Substitutions in a minibinder against a streptococcal ArsC/Spx/MgsR family protein

The target was an ArsC/Spx/MgsR family protein from Streptococcus.

Target sequence: MSKEDTQVIDALYSEKNDLTIYHNQSCSKSLAVLELLREAGYEPRVINYLTETPSPAELASLGLNAKDLLRRTDQLYTDLELSDDLSDQEIFTLLAEHPSLIERPIVVYKGQALICRPPERVWELVQKK

Starting minibinder sequence: MSPRTKYRIMMIDLRLYRRFLEAADSREARRRNKRRVRRLRRKVRRAGLYGEDRRILLRGIREVLAMN

Co-folded model of the target and the binder:
């Protein structure tokens, strides 16, 4: 891929996919973040991570702390009795296999990711208009 | 927790350890995950599972421990 092709692709990505939310329609905080963004005039790309689950490599690429991504309070995680010494790669593998364990919502803006709990944390990443 | 629910959870554990072994990039990661599967085997033997469920899990455990 040439440098010019890369620059065109990057420019299109920046203009079209600046803002993404990994969203769960059944989570009040995830709904709240989506509503905050829309009320402020943004139209985020919405990914339902339960049906369009990120791969372990995609989760790693977010740059978030792996332990922060894992919902340890979830009953499934408690029932599994997994070792508390999981490596980052093992965490990403676990989350790709069982996406209900992914902490949400995750907002990605211009290549930077943040877990928005509480929802107002979205403004640490995205400009409030 | 019912024996069938325990069985389903233990099957999930086994599948995860298989996936961790498949993704392992070092001897230490492989040893760690085989230890986890052997620990699961001990839990299966003690869990009071229905006979067919127990046999399925133990067979799956043997298969995972045989992975190189």
């Amino acid at each position: 891929m040439s440098k010019e092709d890369t620059q065109v692709i990057d420019a299109l990505y920046s203009e079209k996919n600046d803002l993404t939310i990994y969203h769960n329609q059944s989570c009040s905080k995830s709904l709240a973040v989506l509503e905050l963004l829309r009320e402020a005039g943004y139209e985020p790309r919405v990914i339902n991570y339960l049906t369009e689950t990120p791969s372990p490599a995609e989760l790693a690429s977010l740059g978030l702390n792996a332990k922060d991504l894992l919902r340890r309070t979830d009953q499934l995680y408690t029932d599994l009795e997994l070792s508390d010494d999981l490596s980052d790669q093992e965490i990403f593998t676990l989350l790709a296999e069982h996406p209900s364990l992914i902490e949400r919502p995750i907002v990605v803006y211009k290549g930077q990711a943040l877990i928005c709990r509480p929802p107002e944390r979205v403004w640490e990443l995205v400009q409030k208009k | 927790m019912s024996p069938r629910t325990k069985y389903r959870i233990m099957m999930i554990d086994l599948r995860l350890y298989r996936r961790f072994l498949e993704a392992a990039d070092s001897r230490e990661a492989r040893r760690r995950n085989k230890r986890r599967v052997r620990r699961l085997r001990r839990k299966v033997r003690r869990a009071g599972l229905y006979g067919e469920d127990r046999r399925i899990l133990l067979r799956g455990i043997r298969e995972v421990l045989a992975m190189n």

All structures and effects on binding were computed with a model rather than measured.

The first mutant carried Phe20→Ala, in the binder's first helix, where the phenyl ring lay against target Leu86, Glu90 and Thr93. It was predicted to bind much more weakly than the parent sequence, the best design so far. No reliable pose emerged, but a methyl group probably left bare the surface that the ring had covered.

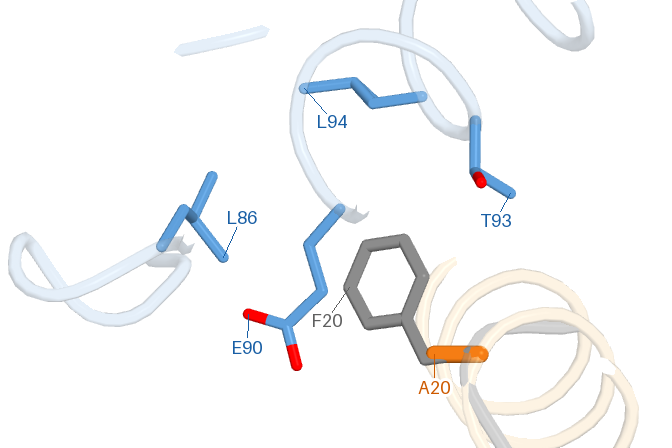
Phe20→Ala laid onto the parent's pose near Leu86, Glu90 and Thr93, with the old side chain gray, the new one orange and target residues blue. Each close-up shows one of several predicted models, with close polar atoms joined by dashes; the text counts only contacts that most of the models share.

Ile9→Leu/Leu16→Tyr also altered the first helix. Ile9 touched target Asp79 and Leu80, while Leu16 sat against target Leu94, Glu97 and His98. Much weaker binding was predicted, with no dependable pose. Tyrosine may have been too bulky, although the two substitutions could not be separated.

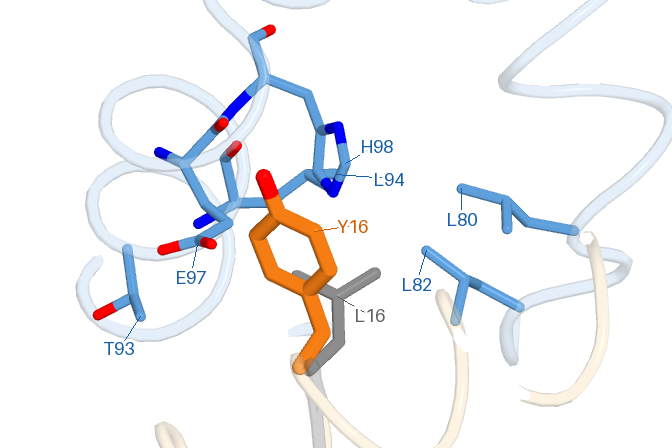
Leu16→Tyr laid onto the parent's pose near target Leu94, Glu97 and His98.

Phe20→Leu/Lys43→Arg replaced the same ring and a second-helix lysine that formed a salt bridge with target Glu81. This mutant was predicted to bind far more weakly and could not be placed with confidence. Since arginine kept the charge, the missing ring was a plausible cause, though not an isolated one.

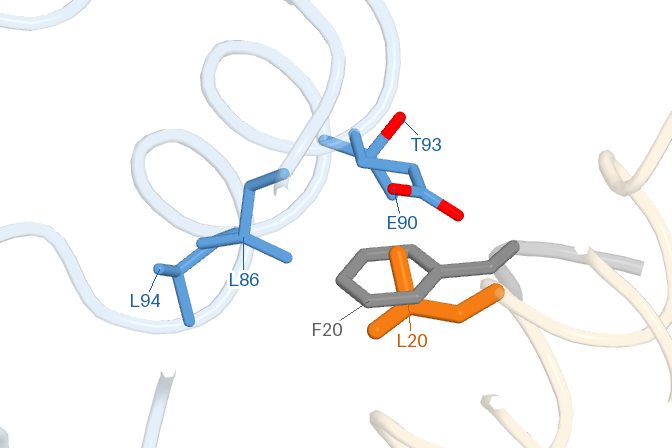
Phe20→Leu beside target Leu86, Glu90 and Thr93.

In the second helix, Asn33→Gln/Arg36→Lys changed a hydrogen-bond partner of target Glu90 and an arginine that paired with target Asp85 and Glu90. Predicted binding was much weaker, and the pose was uncertain. Both substitutions were conservative, so exact reach and geometry may have mattered around these carboxylates.

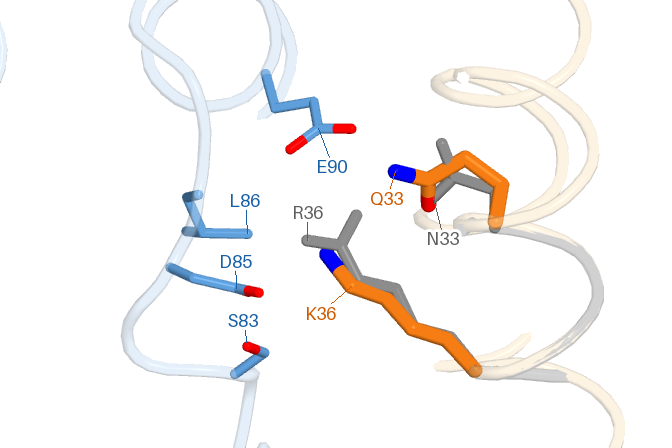
Asn33→Gln/Arg36→Lys laid onto the parent's pose near target Asp85 and Glu90.

Next came Asp13→Arg/Arg31→Glu/Arg35→Ala. Asp13, in the first helix, rested on target Leu80, whereas the two second-helix arginines had no steady contact with the target. The mutant was predicted to bind much more tightly and became the parent sequence. Arg13 packed against target Leu80 and Glu81, hydrogen-bonded to the Leu80 backbone and formed a salt bridge with Glu81. Exchanging a negative charge for a positive one beside an acidic loop probably helped, but Glu31 and Ala35, still away from the target, could also have contributed.

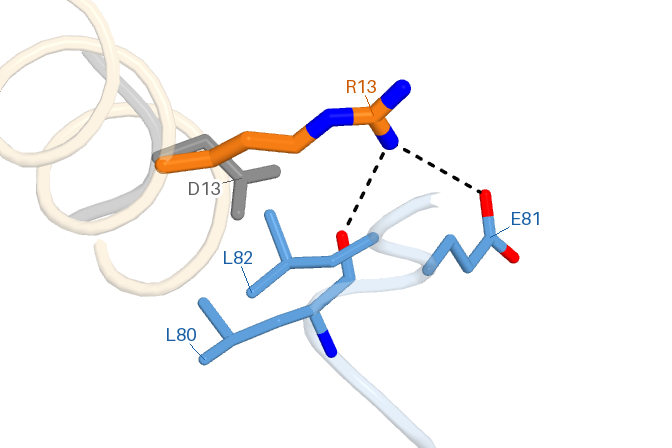
Asp13→Arg beside target Leu80, Glu81 and Leu82.

Ile12→Arg replaced a first-helix residue touching target Leu80 and His98. The model predicted weaker binding. Arginine kept those contacts and reached target Leu76, but binder Met1 lost target Asp79, Ile9 lost Leu80, and Leu16 traded Glu97 for Leu82. The long side chain seemed to disturb its neighbors' packing.

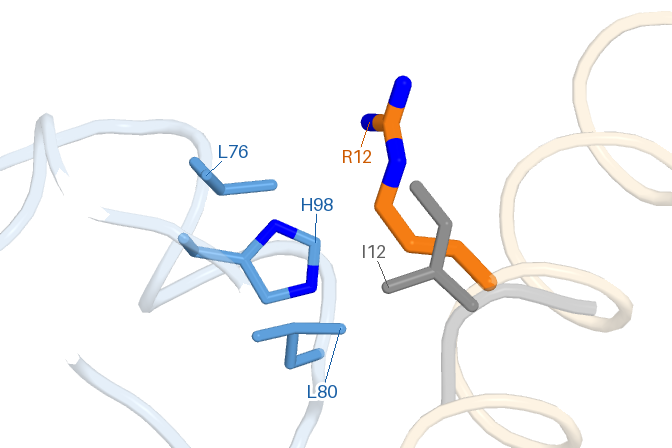
Ile12→Arg among target Leu76, Leu80 and His98.

Ile12→Met/Arg13→Phe/Arg32→Ala changed that isoleucine again, along with the arginine paired with target Glu81 and a second-helix arginine paired with target Glu90. This combination was predicted to bind far more weakly. The pose shifted, putting Met12 on target His98 and Leu101 and Phe13 on target Tyr77, Leu82 and Ser83, while Ala32 had no steady partner. The new packing apparently did not make up for the lost salt bridges.

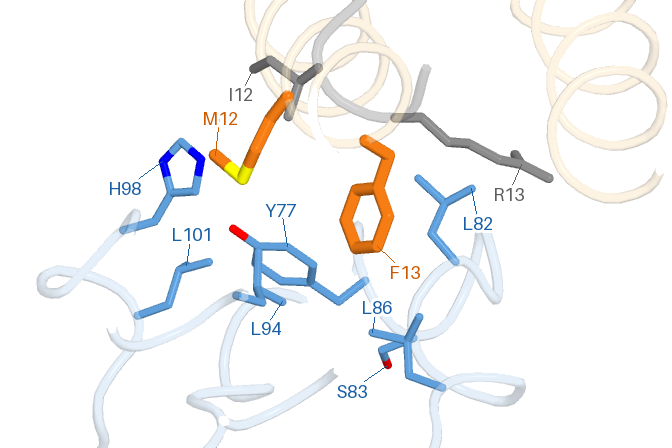
Ile12→Met/Arg13→Phe near target Tyr77, Leu82, Ser83, His98 and Leu101.

Leu16→Phe enlarged a side chain that, in the current parent, touched target Leu80, Leu94, Glu97 and His98. Binding was predicted to be much weaker. The ring kept the other contacts but lost Leu80, suggesting that this site suited leucine's branched shape better than a larger, flat group.

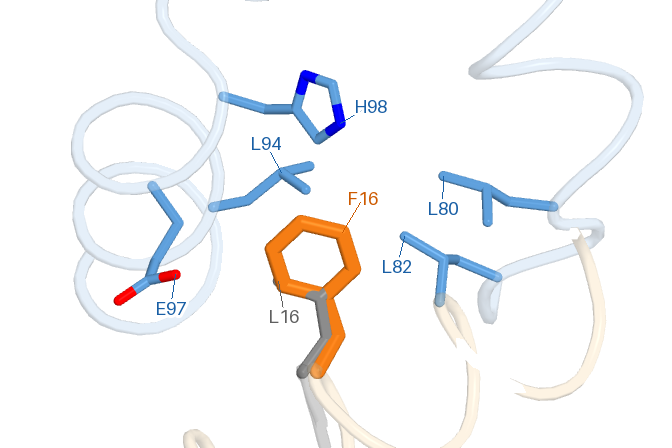
Leu16→Phe among target Leu80, Leu94, Glu97 and His98.

Ile9→Val/Asn33→Lys shortened the residue on target Asp79 and Leu80 and replaced the asparagine hydrogen-bonded to target Glu90. The pair was predicted to bind more weakly. Val9 kept isoleucine's contacts, and Lys33 formed a salt bridge with Glu90, but binder Arg32 and Arg36 both lost theirs to that residue. The lysine may have displaced the arginines from their shared partner.

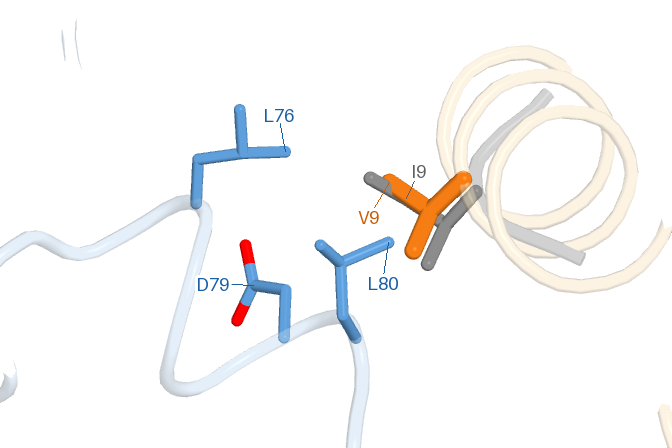
Ile9→Val, from the double mutant, beside target Asp79 and Leu80.

Ile9→Val was then made alone, again removing a carbon from the side chain on target Asp79 and Leu80. Predicted binding was essentially unchanged, and the parent sequence was kept. Valine made the same contacts, which pointed to Asn33→Lys as the likely cause of the previous loss.

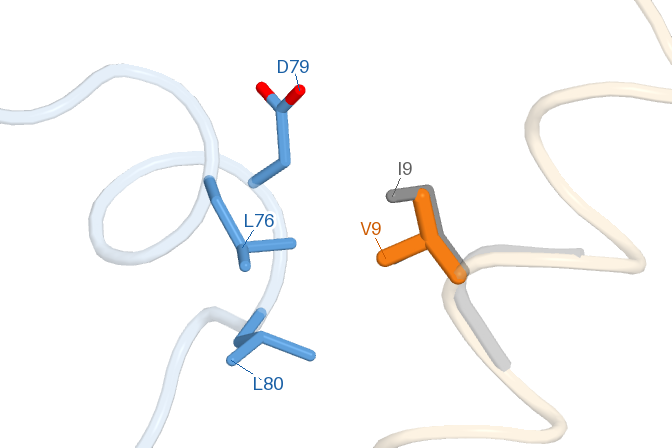
Ile9→Val alone beside target Leu76, Asp79 and Leu80.

Ile12→Phe/Leu16→Gln/Tyr17→Phe altered the first helix, where Ile12 met target Leu80 and His98, Leu16 lay between target Leu80 and Leu94, and Tyr17 rested on target Leu82. The mutant was predicted to bind much more weakly, with no credible pose. Added bulk at position 12 or a polar amide among leucines could each have been responsible.

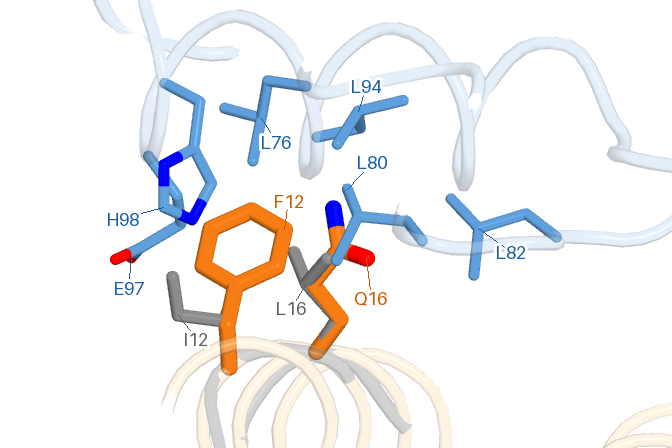
Ile12→Phe/Leu16→Gln laid onto the parent's pose near target Leu80, Leu94 and His98.

Arg13→His/Leu16→Tyr replaced the partner of target Glu81 and the leucine beside target Leu94 and His98. The prediction was for far weaker binding, and the binder's position was unresolved. Histidine, shorter and mostly uncharged, was unlikely to keep the salt bridge, and an aromatic ring at position 16 had already fared poorly alone.

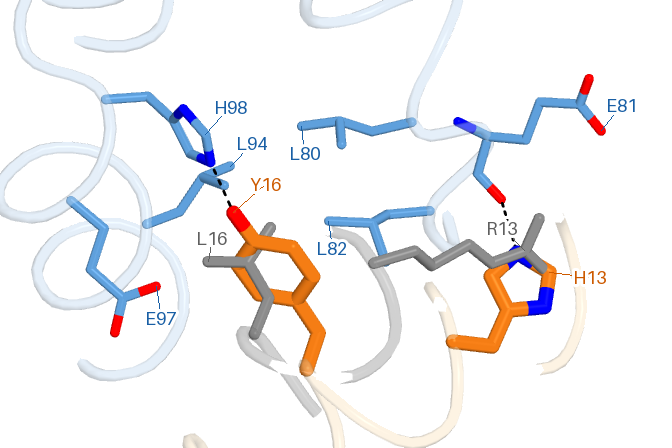
Arg13→His/Leu16→Tyr near target Leu80, Glu81, Leu94 and His98.

Arg32→Tyr exchanged an arginine paired with target Glu90 for a neutral ring. This single substitution was predicted to weaken binding greatly. Tyrosine only grazed target Asp85, binder Asn33 lost its hydrogen bond to Glu90, and binder Leu16 lost target Glu97 and His98. The salt bridge therefore seemed to steady contacts on both binder helices.

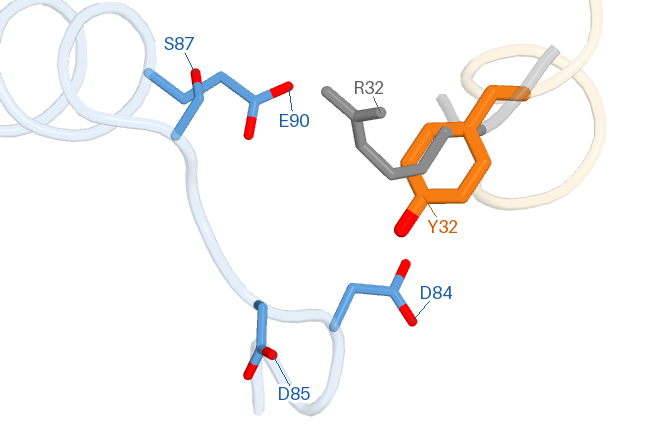
Arg32→Tyr near target Asp85 and Glu90.

Ile12→Ala trimmed the side chain on target Leu80 and His98 to a methyl group. The mutant was predicted to bind more tightly and became the parent sequence. Alanine made only faint contact with either residue, so the contacts did not explain the gain. Relief of crowding, or alanine's preference for helices, may have contributed.

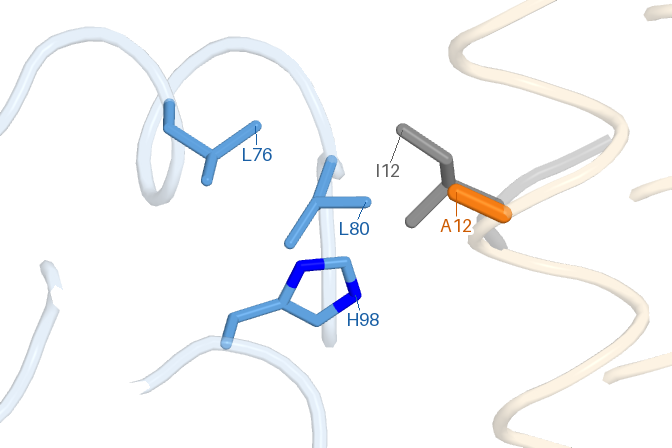
Ile12→Ala near target Leu80 and His98.

Ile9→Phe/Tyr17→Phe/Phe20→Tyr changed the residues resting, respectively, on target Asp79 and Leu80, on Leu82, and on Leu86, Glu90 and Thr93. Much weaker binding was predicted. The binder took a different pose, with Phe9 among target Leu70, Leu82, Leu86, Leu94 and Leu101, Phe17 on Leu86, and Tyr20 hydrogen-bonded to Glu90. Burying a new ring apparently did not compensate for leaving the original arrangement, though no single substitution could be blamed.

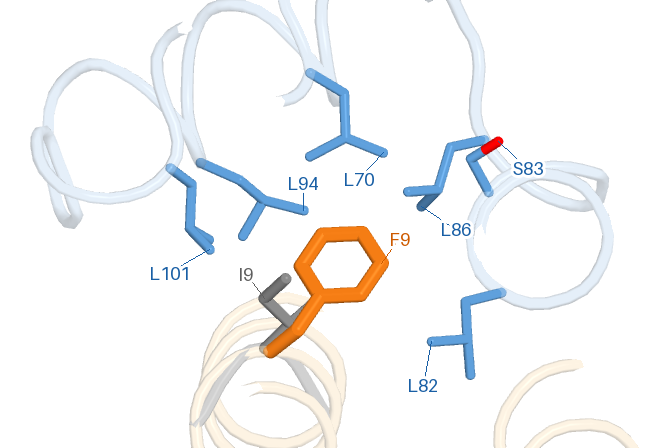
Ile9→Phe near target Leu70, Leu82, Leu86, Leu94 and Leu101, with the parent laid onto the new pose.

In Lys6→Arg/Arg13→Met/Leu21→Ile, all in the first helix, only Arg13 had steady target contacts, with Leu80 and Glu81. This mutant was predicted to bind far more weakly. Met13 touched only target Leu82, binder Arg15 lost its salt bridge with target Glu97, and Arg6 and Ile21 stayed clear of the target. The likeliest reason was that methionine offered length without arginine's charge or hydrogen-bond donors.

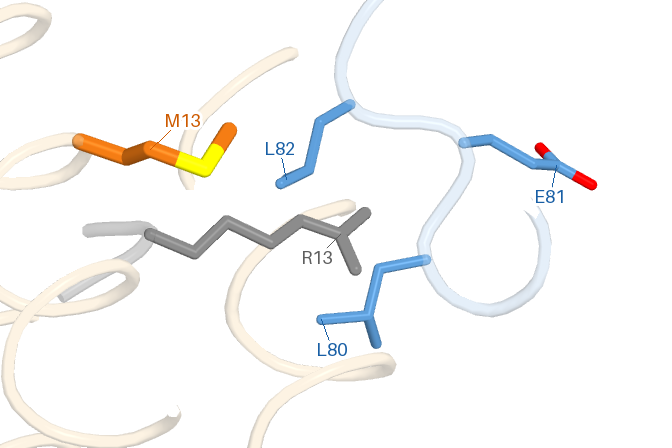
Arg13→Met beside target Leu80, Glu81 and Leu82.

Arg19→Lys/Leu21→Ile changed a first-helix arginine paired with target Glu97 and the leucine that had no steady target contact. Tighter binding was predicted, and both substitutions were kept. Lys19 preserved the salt bridge and also packed against target Thr93 and Glu97, while Ile21 remained out of contact. That packing may have explained the gain, but neither substitution was tested alone.

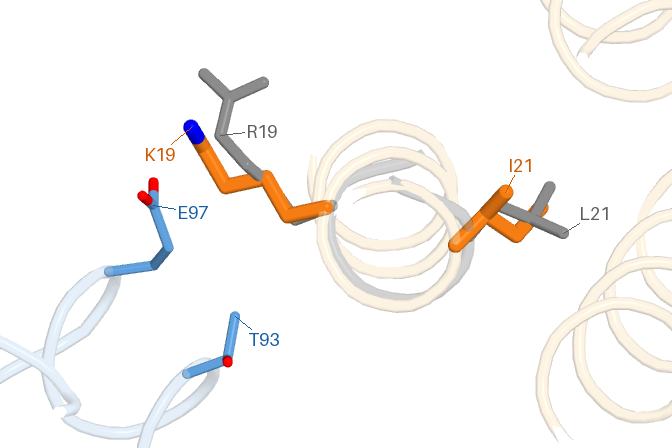
Arg19→Lys/Leu21→Ile, shown with target Thr93 and Glu97.

This mutant was the best overall, carrying Ile12→Ala/Asp13→Arg/Arg19→Lys/Leu21→Ile/Arg31→Glu/Arg35→Ala. It was predicted to bind much more tightly than the starting minibinder, with a confidently modelled interface.

Final sequence: MSPRTKYRIMMARLRLYRKFIEAADSREARERNKARVRRLRRKVRRAGLYGEDRRILLRGIREVLAMN

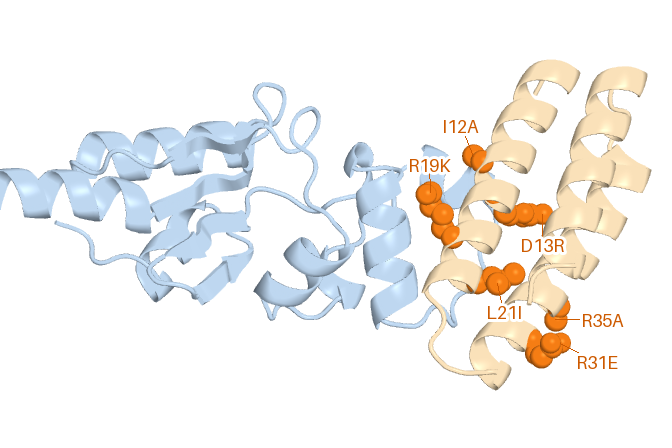
The final complex, with the target pale blue, the binder pale orange and side chains that differ from the start as orange spheres.

Overall, the predictions favored closely fitted nonpolar packing surrounded by positive charges. On the binder's first helix, this meant leucine at 16 against target Leu80, Leu94 and His98, phenylalanine at 20 over target Leu86 and Thr93, isoleucine or valine at 9, and a small alanine at 12. Tyr17 stayed on target Leu82 but was never varied alone.

For the target's acidic residues, the favored design placed Arg13 at Glu81 and the neighboring backbone, Lys43 also at Glu81, and Arg15 and Lys19 at Glu97. Arg32, Asn33 and Arg36 gathered around target Glu90, with Arg36 also reaching Asp85. The predictions argued against an aromatic ring at 16, a long side chain at 12, shrinking Phe20, removing the charge at 13 or 32, and adding a competing lysine at 33.